# Side-chain changes in a minibinder against a DUF4296 protein

The starting design is a three-helix minibinder of 75 residues, set against a DUF4296 domain-containing protein from Phycisphaerae bacterium SM23_33.

Target: MRTITSIFAVLGLLALPGCRGKTTSISNSDYLLGLLGEAWNNARESLQSDQPNLDLLRSVHVLLTQRAPSRLPKDYQGSNKQQVLDKLKALGDAYTAEVASKMDFLSQRVRLKEGVKLEHVRAAFMKLDKDYRELEAMTR

Starting design: SREERRREFEEFLRELKRRYGVDLSADDFDEDDFDRINARLIEALRELRRRGIITKEEYDHNFAQANYFYYALFA

The two are predicted to dock like this:
Amino acid sequence: MRTITSIFAVLGLLALPGCRGKTTSISNSDYLLGLLGEAWNNARESLQSDQPNLDLLRSVHVLLTQRAPSRLPKDYQGSNKQQVLDKLKALGDAYTAEVASKMDFLSQRVRLKEGVKLEHVRAAFMKLDKDYRELEAMTR
Amino acid sequence: SREERRREFEEFLRELKRRYGVDLSADDFDEDDFDRINARLIEALRELRRRGIITKEEYDHNFAQANYFYYALFA
Repeated sequence: MRTITSIFAVLGLLALPGCRGKTTSISNSDYLLGLLGEAWNNARESLQSDQPNLDLLRSVHVLLTQRAPSRLPKDYQGSNKQQVLDKLKALGDAYTAEVASKMDFLSQRVRLKEGVKLEHVRAAFMKLDKDYRELEAMTR
Repeated sequence: SREERRREFEEFLRELKRRYGVDLSADDFDEDDFDRINARLIEALRELRRRGIITKEEYDHNFAQANYFYYALFA
């Protein structure tokens, strides 16, 4: 099954007025932490709906376990850096164990693994929400 | 599959070059390059959503697609 949005629709977004040639002025760590927060909040909101967009769960996983860890050691400037890195690692590991373990992230559209119920994924995600909020508070 | 995801991303790169003159060759494409393009895409998506041009469902889909390409390239 193909995505409902073609790659050409995505490319059209780059041609919008006000978005052309824009240069981000924030650090890579600020950008990625903000993107993680957006992904977290959108996944949380989506999971409360009748037909959640499960692809958002993979976005959270990628940001927690790959994107943020690859950049924050270099780019994060706060004095609490080691604490942030430790919390990020712990949250990423917990997310992998509790949420990602219930999902098939390898197909183009994310699906639940066989025998997994959506309520179990909702519960697993919400179990980690406090840990995410702690990470968010540490990086303000 | 990984091979399908890579083909999708290569087509995306070719279209960026064709339409906007952005040349991201495989030899020079790294996480910094991805992050810059991703930031521009996300900014555009946020603007479209804020202006009501796309729905939340469309926003979420394209947001997820942008991170999917990271997984295809670097995972």

The binder's first helix rests on hydrophobic residues near the target's N-terminus. Its second helix forms salt bridges, from D35 to target R67 and R71 and from R46 to target E38. Its third lays aromatic side chains across the target's helices, with K56 reaching target E45. All structures and binding effects described here come from prediction rather than laboratory measurement.

## 1. Position 35

Here changing D to P at position 35 lowers predicted binding. The binder's aspartate, in the second helix, pairs with target R67 and R71, whereas the proline variant has no reliable placement. Losing the charge is a plausible cause, although proline may also disturb the helix.

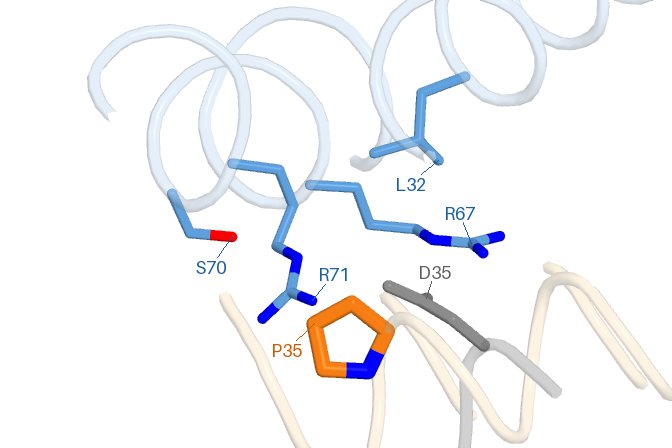
D to P at position 35, overlaid on the earlier pose near target R67, S70 and R71, with the old side chain gray, the new one orange and target residues blue. Here and below, any dashes link polar atoms that lie close in one sampled model; the discussion ignores those that don't recur across predictions.

## 2. Positions 15 and 35

The variant with E to D at position 15 and D to T at position 35 is predicted to show weaker binding than the running best. Binder E15 lies against target F8, and the change shortens it, while threonine cannot replace the salt bridges of D35. The resulting pose is uncertain, and either change could be responsible.

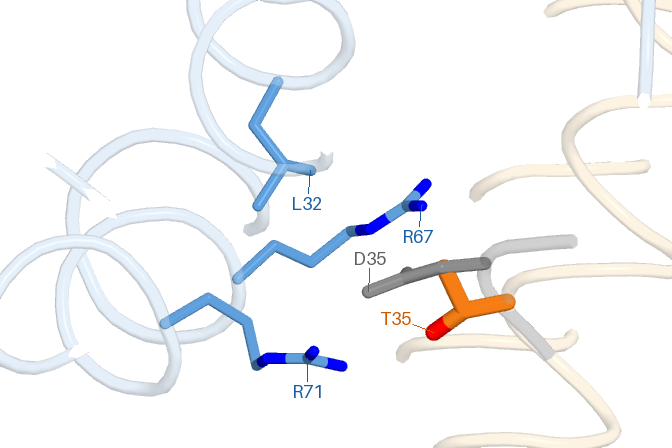
D to T at position 35, with target L32, R67 and R71.

## 3. Position 43

The short version for E to I at position 43: worse predicted binding. In the second helix, glutamate only grazes target K22, while isoleucine packs against it, and binder L48 also gains contact with target V10. These added contacts do not explain the decline.

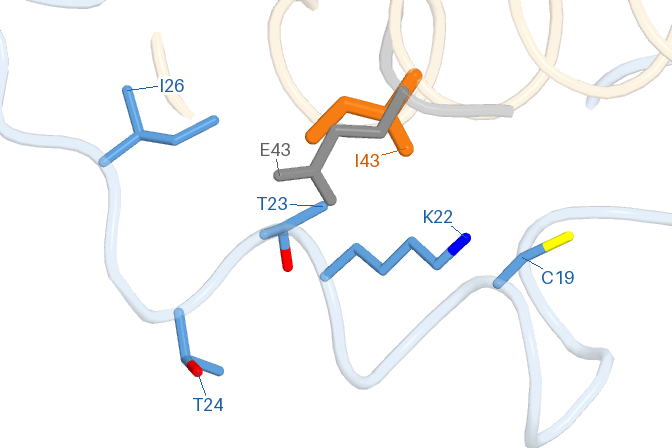
E to I at position 43, with target K22, T23 and their neighbours.

## 4. Positions 63 and 75

As a variant of the running best, F to H at position 63 with A to R at position 75 is predicted to be a much weaker binder. Binder F63 sits against target L35, E38 and A39, while the terminal A75 hardly reaches target Q66. The variant cannot be placed with confidence. A polar ring on a largely hydrophobic patch is the likelier problem, but it is not tested alone.

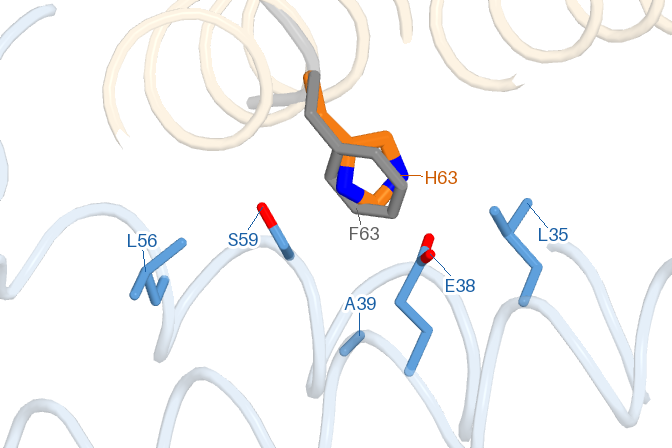
F to H at position 63, with target L35, E38, A39, L56 and S59.

## 5. Positions 48 and 56

Here L to N at position 48 and K to H at position 56 reduce predicted binding. Binder residue 48 still touches target L13, now with a polar group. Histidine, shorter than lysine and mostly neutral, loses the salt bridge to target E45, and binder N38 loses its hydrogen bond to target Y31. Either change may contribute.

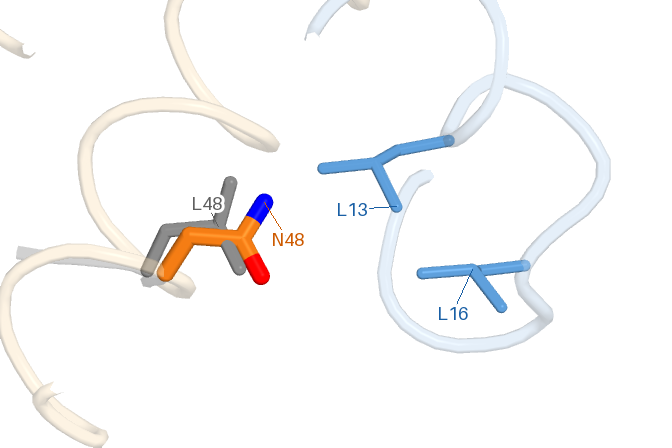
L to N at position 48, with target L13 and L16.

## 6. Positions 61 and 71

The variant with H to D at position 61 and Y to A at position 71 is expected to show stronger binding than the running best. Both changes lie in the third helix, and both are carried forward.

Histidine only skims the target, whereas aspartate forms a salt bridge with target R109, despite the like charge of nearby target D55. Alanine keeps the tyrosine's contact with target V62 but gives up L106. The binder shifts, and its first helix loses contacts with target F8 and L11. The gain could reflect the new charge pair, the reduced bulk or both.

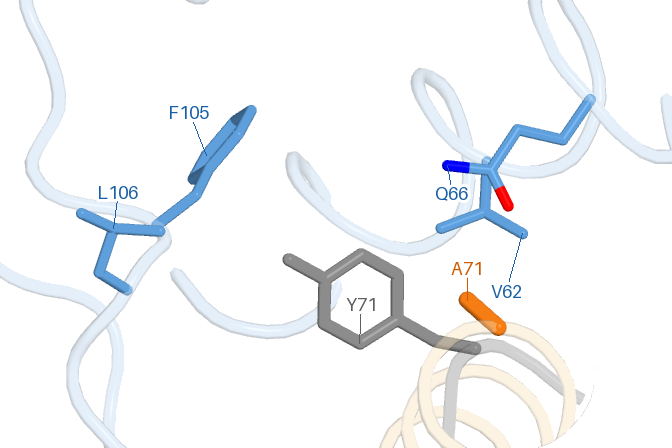
Y to A at position 71, with target V62, Q66, F105 and L106.

## 7. Position 21

The short version for G to A at position 21: binding is expected to be worse. This loop glycine brushes target V10 and L14, while alanine makes no lasting contact. The binder moves and gains contacts with target L35, S70 and R71, so the interface offers no clear explanation. The loop may need a backbone shape that glycine adopts more easily.

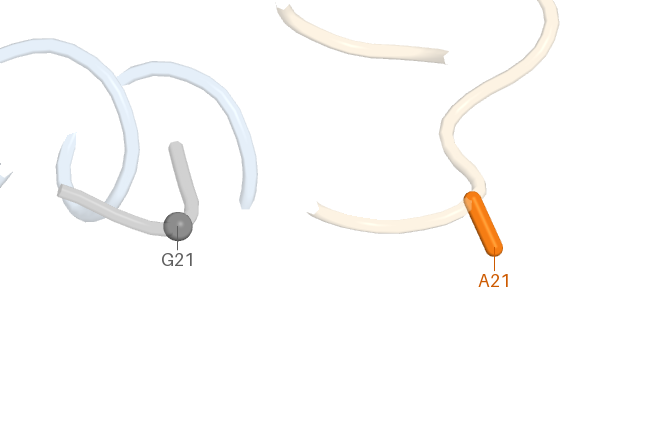
G to A at position 21, with the old binder overlaid on the new pose and no target residue close enough to draw.

## 8. Positions 61 and 63

With D to I at position 61 and F to L at position 63, the design is expected to be a far weaker binder than the running best. Isoleucine cannot form the salt bridge to target R109, and leucine offers target L35 and A39 less surface than an aromatic ring. No dependable pose emerges, and the two effects cannot be separated.

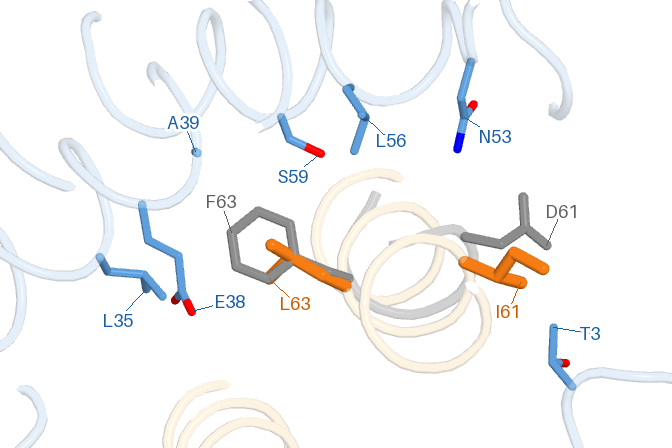
D to I at position 61 and F to L at position 63, with target L35, A39, N53 and nearby residues.

## 9. Positions 65 and 74

Here Q to M at position 65 and F to Q at position 74 raise predicted binding, and the pair joins the running best. Glutamine at 65 scarcely meets target Q108, but the flexible, nonpolar methionine packs against it as the pose adjusts. Neither residue at 74 holds a steady target contact. The new packing may help, as may replacing an unused hydrophobic ring with a polar group.

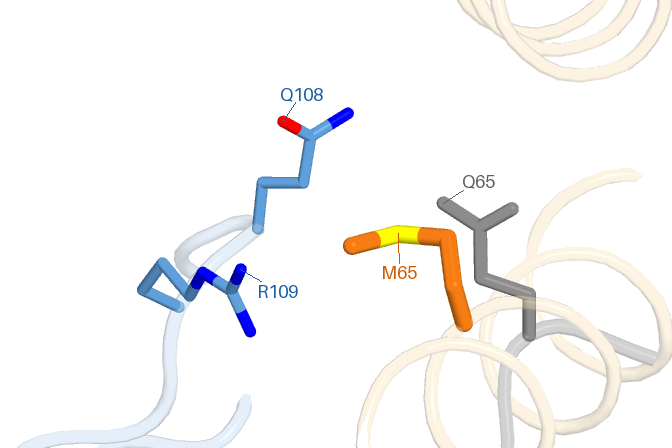
Q to M at position 65, with target Q108 and R109.

## 10. Positions 56 and 64

The variant with K to A at position 56 and A to S at position 64 is predicted to show far weaker binding than the running best. The binder's lysine makes a hydrogen bond to target N42 and a salt bridge to E45, and alanine loses both. Serine preserves the contact with target D55 in a shifted pose. Together with step 5, this points to the lysine, though neither step isolates it.

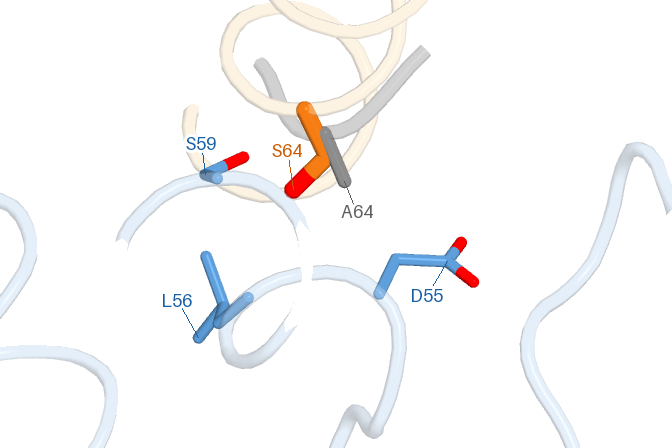
A to S at position 64, with target D55, L56 and S59.

## 11. Positions 47 and 61

The short version for E to R at position 47 and D to W at position 61: much worse predicted binding. Arginine loses the glutamate's contact with target V10. Tryptophan packs against target R109, but gives up the salt bridge to it and a hydrogen bond to target N53. The binder shifts, and D35 gains packing against target R71. Bulk seems a poor substitute for these polar bonds, although the charge reversal at 47 may also matter.

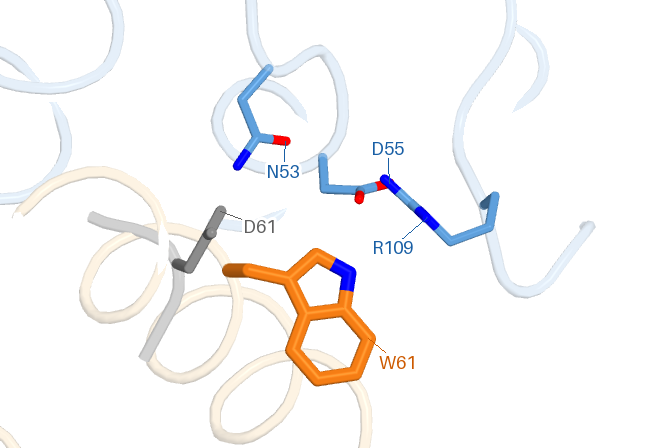
D to W at position 61, with target N53, D55 and R109.

## 12. Positions 53 and 60

Relative to the running best, I to T at position 53 with D to E at position 60 gives a weaker predicted binder. Loop residue 53 loses a marginal contact with target S6, while the longer acid at 60 still lies against target L56. The shifted binder gains packing on target L35 and R71, but its N67 loses the hydrogen bond to target R67, which may outweigh those gains.

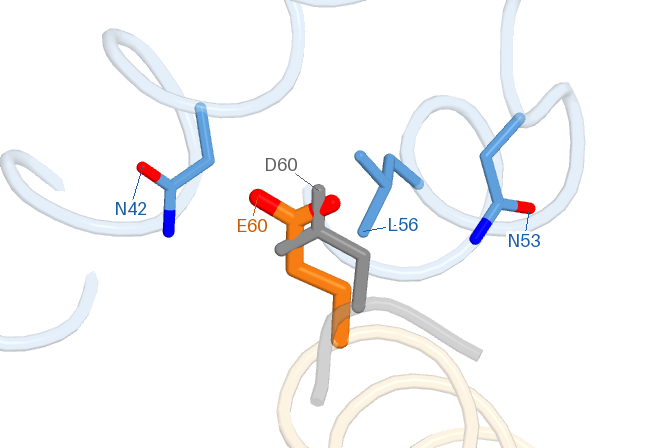
D to E at position 60, with target N42, N53 and L56.

## 13. Position 67

Here N to Q at position 67 strengthens predicted binding, and the change is kept. Like asparagine, glutamine packs against target S59 and hydrogen-bonds to target R67. The pose shifts, and binder D35 regains a salt bridge to that arginine. The extra methylene may let the amide keep its bond while the second helix settles more favorably.

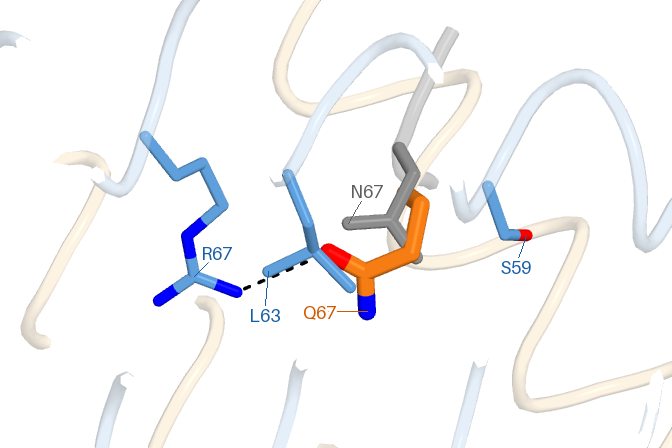
N to Q at position 67, with target S59, L63 and R67.

## 14. Positions 35 and 74

The variant with D to N at position 35 and Q to F at position 74 is expected to show much weaker binding than the running best. Asparagine trades salt bridges with target R67 and R71 for a hydrogen bond to R67, and the restored phenylalanine finds no stable partner. The shifted binder gains contacts with target I7, S70 and R71 but loses packing on L16, R67 and Q108. Since the amide preserves the aspartate's shape, the lost charge is a likely cause, though position 74 may contribute.

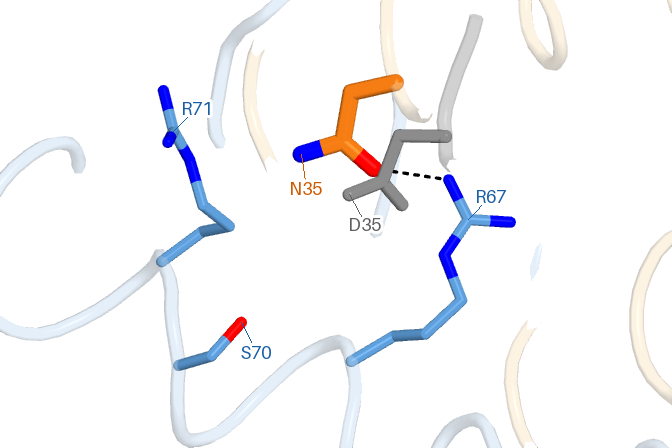
D to N at position 35, with target R67, S70 and R71.

## 15. Positions 13 and 63

The short version for L to E at position 13 and F to K at position 63: far worse computed binding. Binder F63 covers target L35, A39 and S59, a poor setting for a charged lysine. Binder L13 has no persistent target contact, but may support the binder's own fold. The variant has no trustworthy pose, like the others that replace F63.

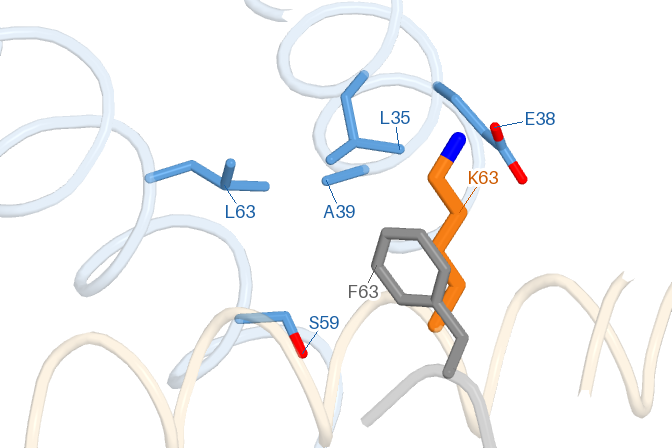
F to K at position 63, overlaid on the earlier pose near target L35, A39 and S59.

## 16. Positions 24 and 25

As a variant of the running best, L to Y at position 24 with S to Q at position 25 is modelled as a weaker binder. Neither original loop residue engages the target steadily. Tyrosine reaches target F8 and glutamine stays unengaged, while the pose moves and binder E47 loses contact with target L16. The new aromatic contact may come at the cost of fit elsewhere.

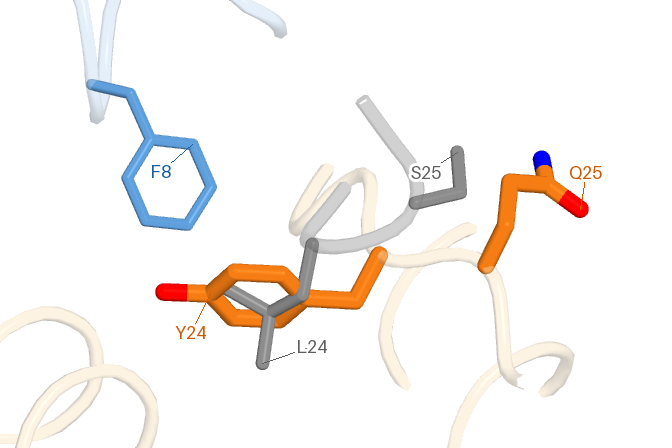
L to Y at position 24 and S to Q at position 25, with target F8 and the old binder overlaid on the new pose.

## What the target favors

The best design is the one from step 13, carrying D61, M65, Q67, A71 and Q74. It has a confidently modelled interface and is predicted to bind far better than the start.

Final design: SREERRREFEEFLRELKRRYGVDLSADDFDEDDFDRINARLIEALRELRRRGIITKEEYDDNFAMAQYFYAALQA

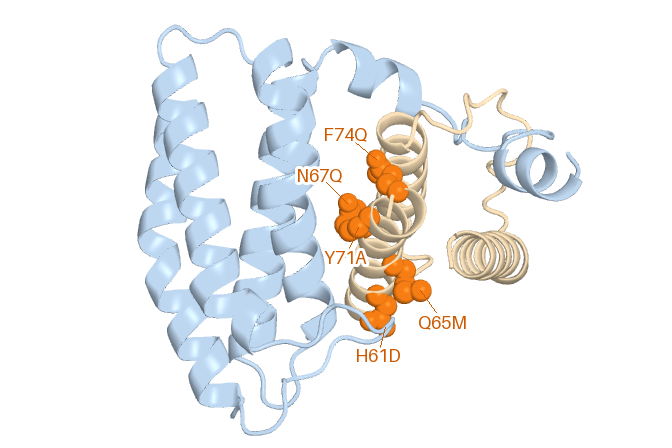
The final complex, with the target pale blue, the binder pale orange and side chains that differ from the start as orange spheres.

The predictions favor an interface carried by the binder's second and third helices, with complementary charges around a hydrophobic patch. They favor an acid at 35 for target R67 and R71, lysine at 56 for target N42 and E45, and phenylalanine at 63 over target L35 and A39. Glutamine suits position 67, where it meets target S59 and R67. Aspartate at 61 hydrogen-bonds to target N53, although its earlier salt bridge to R109 is not seen in the final model.

Methionine at 65, alanine at 71 and glutamine at 74 also belong to the favored combination. Like most of these preferences, they rest on paired changes. Binder R46 and Y59 engage target E38, and Y68 and Y70 pack against the target's helices, but these positions are untested.

The predictions argue against removing the charges at 35, 56 or 61, and against replacing the ring at 63 with a smaller, polar or charged side chain. They also discourage adding contacts for their own sake, since the extra packing at 24 and 43 comes with weaker predicted binding.